# A helical minibinder against a DUF177 protein

The surface covered by this binder lay on a DUF177 domain-containing protein from Actinomycetota. It combined a leucine-rich helix and adjoining loop, a second helical patch bearing a tryptophan, and a rim of acidic and basic side chains. The 63-residue binder presented two helices joined by a short loop.

Target sequence: MMVGSSTSGADRLIIDVVELQRRTGTRRGVSASLVLPDLEVGERCVLDGRLDVDLVVEAATEGVVAVGGLRGESRVPCRRCLEDVVEPLEVEMREIFERHPTEGETWPIEDERIDLTPVVRELALLGLPLAPVCREDCAGPEPDRFPAIAHVEPVEDAPTLRDERWAALDDLTFDD

Starting binder: NKKEELKEELRELEEELLNRFKKDFKELVKKTGKDIKRLKRKYKRKAMKQINKEEKRLIKRYQ

All structures and binding effects described here were computed, not measured. Each mutant was built from, and compared with, the best design so far, called the baseline.

## Around the target's R79, R165 and L130

The substitutions E54V and E55W together made a far poorer predicted binder. These helix 2 glutamates had formed salt bridges with the target's R79 and R165, respectively, and the mutant could not be placed reliably. Losing both charge pairs was a plausible cause, though their shares could not be separated.

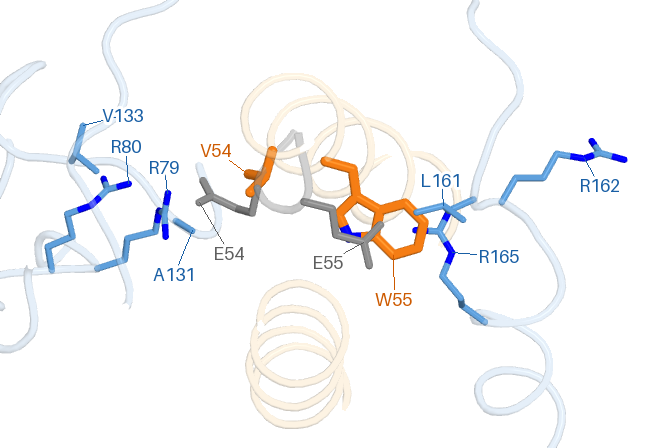
E54V and E55W near target R79 and R165, with old side chains gray, new ones orange and target residues blue. Here and below, any dashes link polar atoms that lie close in one sampled model; the discussion ignores those that don't recur across predictions.

With L10E and Q50L, the modelled interaction got weaker. Position 10 in helix 1 had no lasting target contact in either form. In helix 2, Q50 had hydrogen-bonded to the backbone of target A131; leucine rested against L130 instead and could not make that bond, which may have contributed.

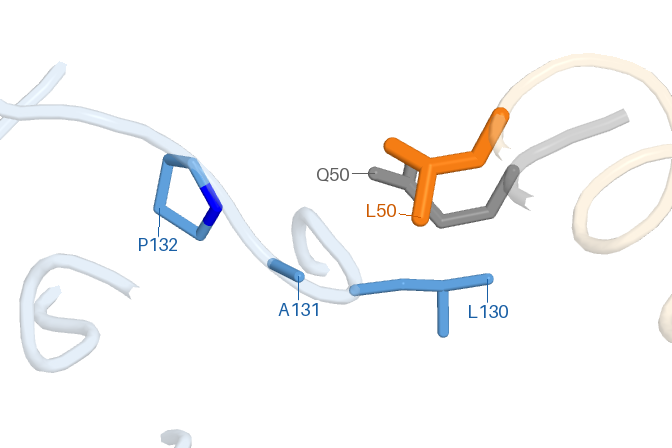
Q50L beside target L130, A131 and P132.

F21M plus K44L was predicted to destabilize the complex greatly. In helix 1, F21 had covered target L130 and A131, whereas methionine reached L130 and L169. In helix 2, leucine kept K44's contact with L169 and added W166, but gave up the salt bridge to D170. The binder shifted, and the new nonpolar contacts apparently did not compensate.

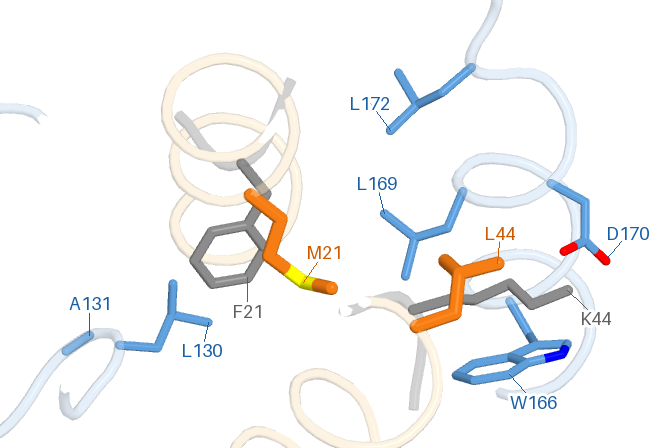
F21M and K44L among target L130, A131, W166, L169 and D170.

## From the E122 patch to the binder's loop

The helix 2 pair L39M and A47V underperformed in silico. Position 39 still lay against target E122, and position 47 still only grazed L130. Hydrogen bonds from the binder's K31 and Q50 disappeared while other contacts formed, but nothing at the substituted sites explained the result.

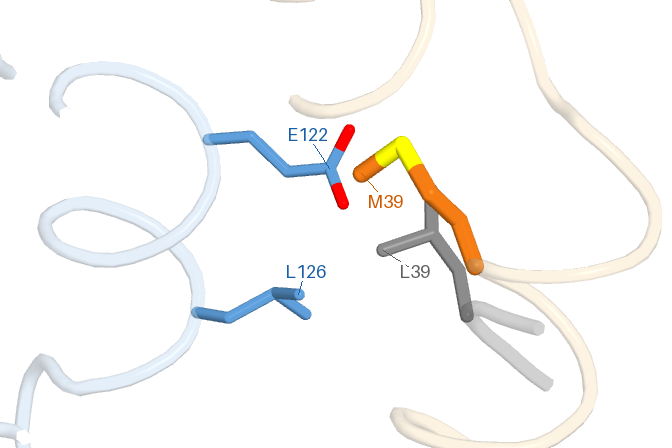
L39M next to target E122 and L126.

Combining F21L and K22M in helix 1 gave a mutant predicted to bind worse. Methionine nestled against target A168, L169 and L172, where lysine had made little contact, but leucine at 21 kept only L130 and the binder moved. Both replacements for F21 had lost A131, suggesting that the broad ring suited this spot, although neither was tested alone.

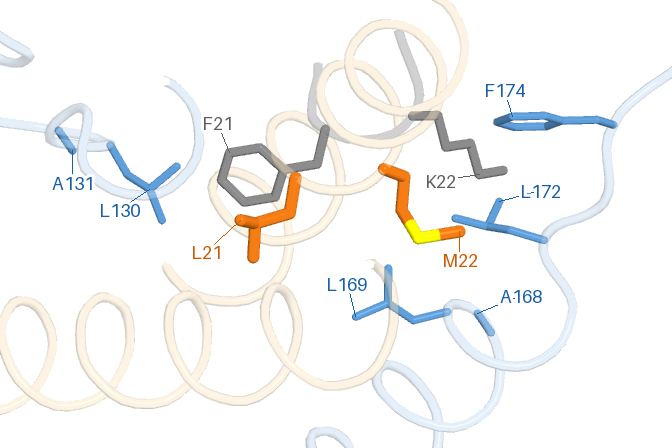
F21L and K22M with target L130, A131, A168, L169 and L172.

For K2R with L39E, the modelled interaction became much weaker. K2, near the start of helix 1, had touched target V152, and L39 had leaned on E122. No dependable placement emerged for the mutant. A carboxylate beside E122 could have been repulsive, but K2R could not be ruled out.

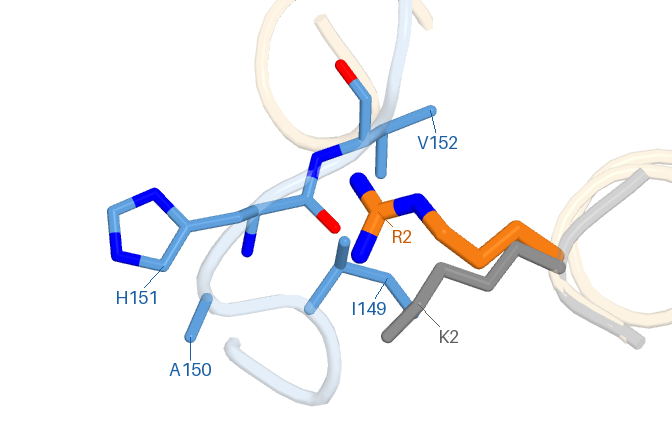
K2R near target H151 and V152, with the mutant laid onto the earlier design's pose.

K7E and D35S produced a better predicted binder, which became the baseline. In helix 1, E7 reached target P159, where lysine had lacked a steady partner. In the loop, serine gave up D35's hydrogen bond to the G104 backbone but removed a negative charge close to target E122. The binder's R41 also gained a salt bridge to E105. Relief of repulsion was a reasonable, unisolated explanation.

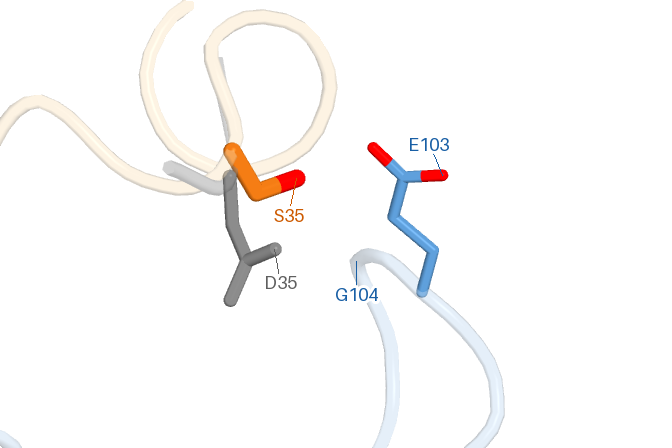
D35S beside target E103 and G104.

## Facing the target's L172, W166 and R44

On its own, F25V was predicted to destabilize the complex. This helix 1 phenylalanine had lain against target L172 and F174, while valine made no persistent contact. The binder shifted and F21 lost L130 and A131, so the large ring probably helped seat the whole helix.

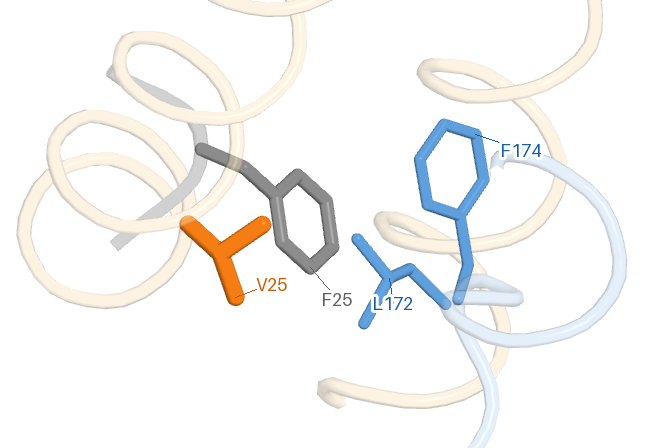
F25V opposite target L172 and F174.

I51D underperformed by a wide margin in silico. The helix 2 isoleucine had no steady target contact, whereas aspartate formed a salt bridge with target R162 and a hydrogen bond with W166. Yet the binder moved, F21 lost L130 and A131, and L28 lost V41. The new polar contacts seemed to come at the expense of established nonpolar ones.

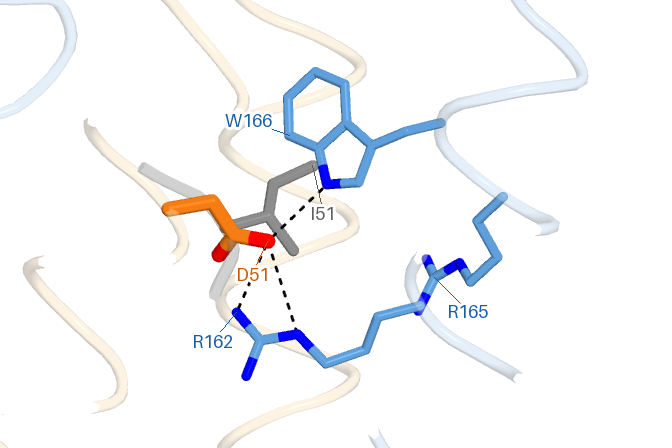
I51D near target R162, R165 and W166.

The R20W mutant was a poorer predicted binder. Arginine in helix 1 had only brushed target R79 and A131; tryptophan settled against R44 and L130. In the shifted complex, F21 left L130 and A131, and the binder's D24 lost its salt bridge to R44. The bulky ring may have displaced its neighbours.

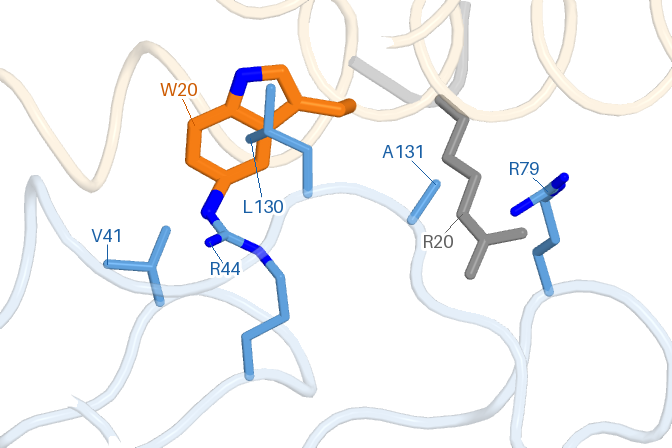
R20W among target R44, R79, L130 and A131.

M48R left predicted binding about unchanged and was not kept. Methionine in helix 2 had rested on target W166, while arginine only skimmed W166, L169 and D170. That particular methionine contact thus appeared dispensable.

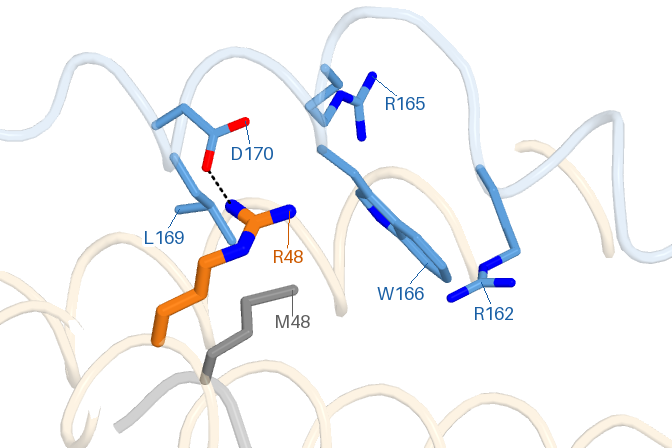
M48R beside target W166, L169 and D170.

## The acidic rim and helix 1

K42R outperformed the baseline in silico and replaced it. The helix 2 lysine had touched target L126 and paired with E95. Arginine kept both and added a salt bridge to E122, although the binder's R38 lost its own bridge to E95. The broad guanidinium group probably suited a site between two carboxylates.

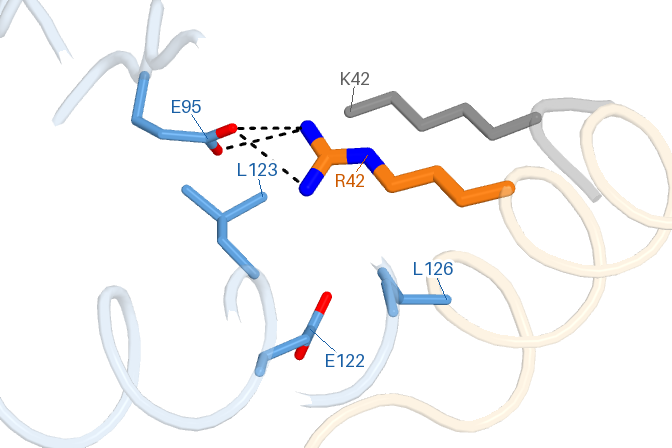
K42R with target E95, E122 and L126.

Together, K31I and R41K were predicted to bind far worse. At the end of helix 1, position 31 traded contact with target E40 for V41. In helix 2, lysine lost R41's hydrogen bond to the G104 backbone and found no stable partner. Either loss could have mattered.

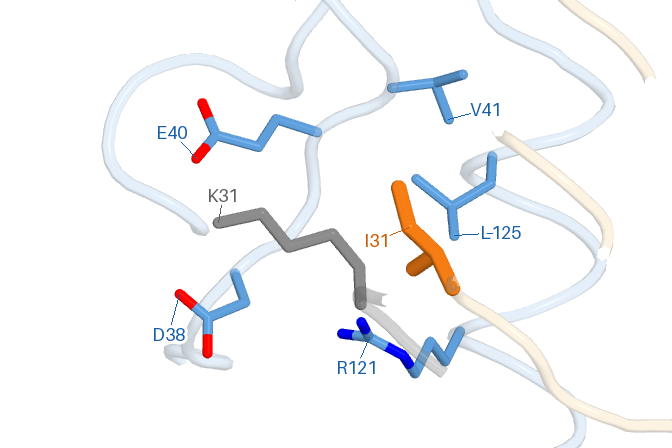
K31I near target E40, V41 and L125.

After L17Q, the modelled interaction was weaker. This helix 1 leucine had only lightly touched target R79 and A131, and glutamine retained just the faint R79 contact. F21 lost A131 and Q50 lost its hydrogen bond to the L130 backbone, suggesting that leucine had supported nearby contacts indirectly.

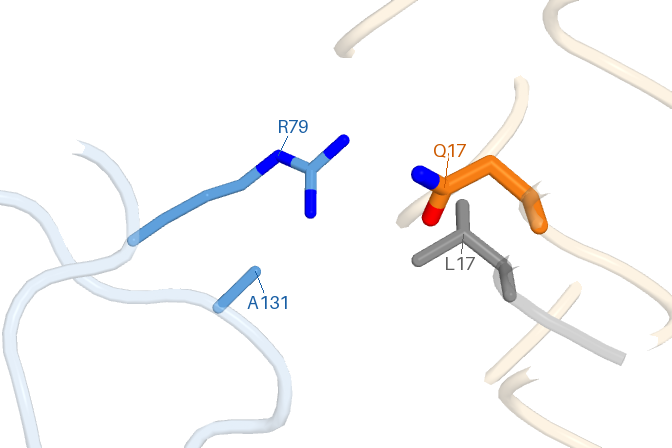
L17Q beside target R79 and A131.

E7K with T32A was predicted to stabilize the complex, and this mutant became the baseline. Restoring lysine at 7 exchanged the contact with target P159 for a glancing one with V152. In the loop, alanine stayed against E122 as threonine had, while the binder shifted and its K34 reached P118. The smaller side chain may have let the loop settle, but the two substitutions were not separated.

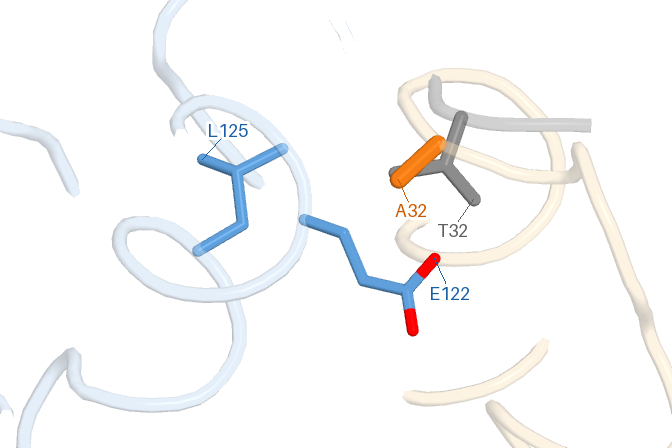
T32A near target E122 and L125, with the old binder laid onto the new pose.

The helix 1 substitutions L18G and K31L yielded a much poorer predicted binder. Glycine, which also tends to loosen helices, lost L18's contacts with target R165 and W166. Leucine at 31 touched V41 and made a backbone hydrogen bond to R121, but forfeited the salt bridge to E40. The binder shifted, and its loop lost contact with E122, W107 and P118. Both nonpolar replacements for K31 had now left E40, though each came with another substitution.

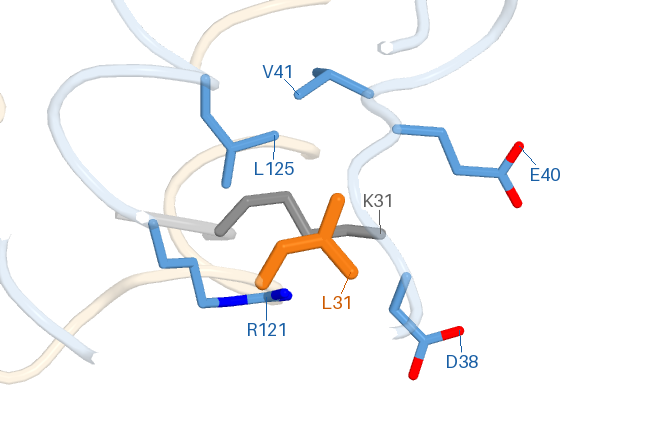
K31L among target E40, V41, R121 and L125.

## The whole interface

The best design overall carried T32A, D35S and K42R, with position 7 back to lysine. It was predicted to bind far better than the starting design, and its interface was modelled with confidence.

Final binder: NKKEELKEELRELEEELLNRFKKDFKELVKKAGKSIKRLKRRYKRKAMKQINKEEKRLIKRYQ

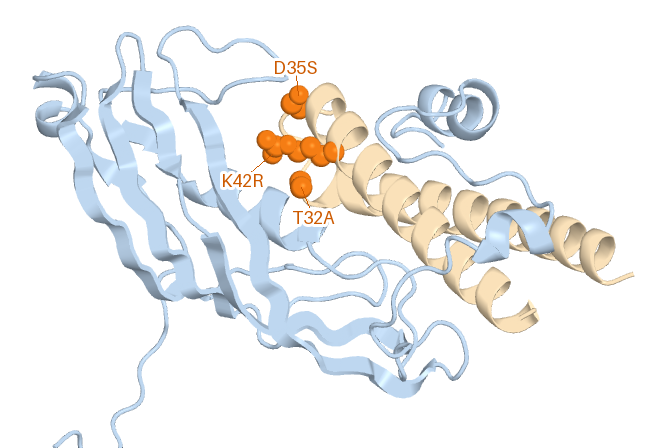
The final complex, with the target pale blue, the binder pale orange and side chains that differ from the start as orange spheres.

The predictions favored a nonpolar face on helix 1: F21 over target L130 and A131, a large ring at 25, and leucine at 17, the last two supported by single substitutions. L18 against target R165 and W166, and L28 against V41 and L125, extended this face, while the binder's L39 and Y43 covered L126.

Around it, they favored complementary charges. The clearest case was arginine at 42, between target E95 and E122. Paired substitutions gave less direct support for K31 facing target E40, R41 facing E105, K44 facing D170, and E54 facing R79. The best design also had small, neutral loop residues at 32 and 35, and retained Q50's hydrogen bond to the target backbone.

The predictions argued against shrinking the aromatic residues, adding tryptophan at 20 or aspartate at 51, and, more tentatively, placing acidic side chains near target E122. New contacts generally did not pay off when they came with the loss of F21's hold on the target's L130 and A131.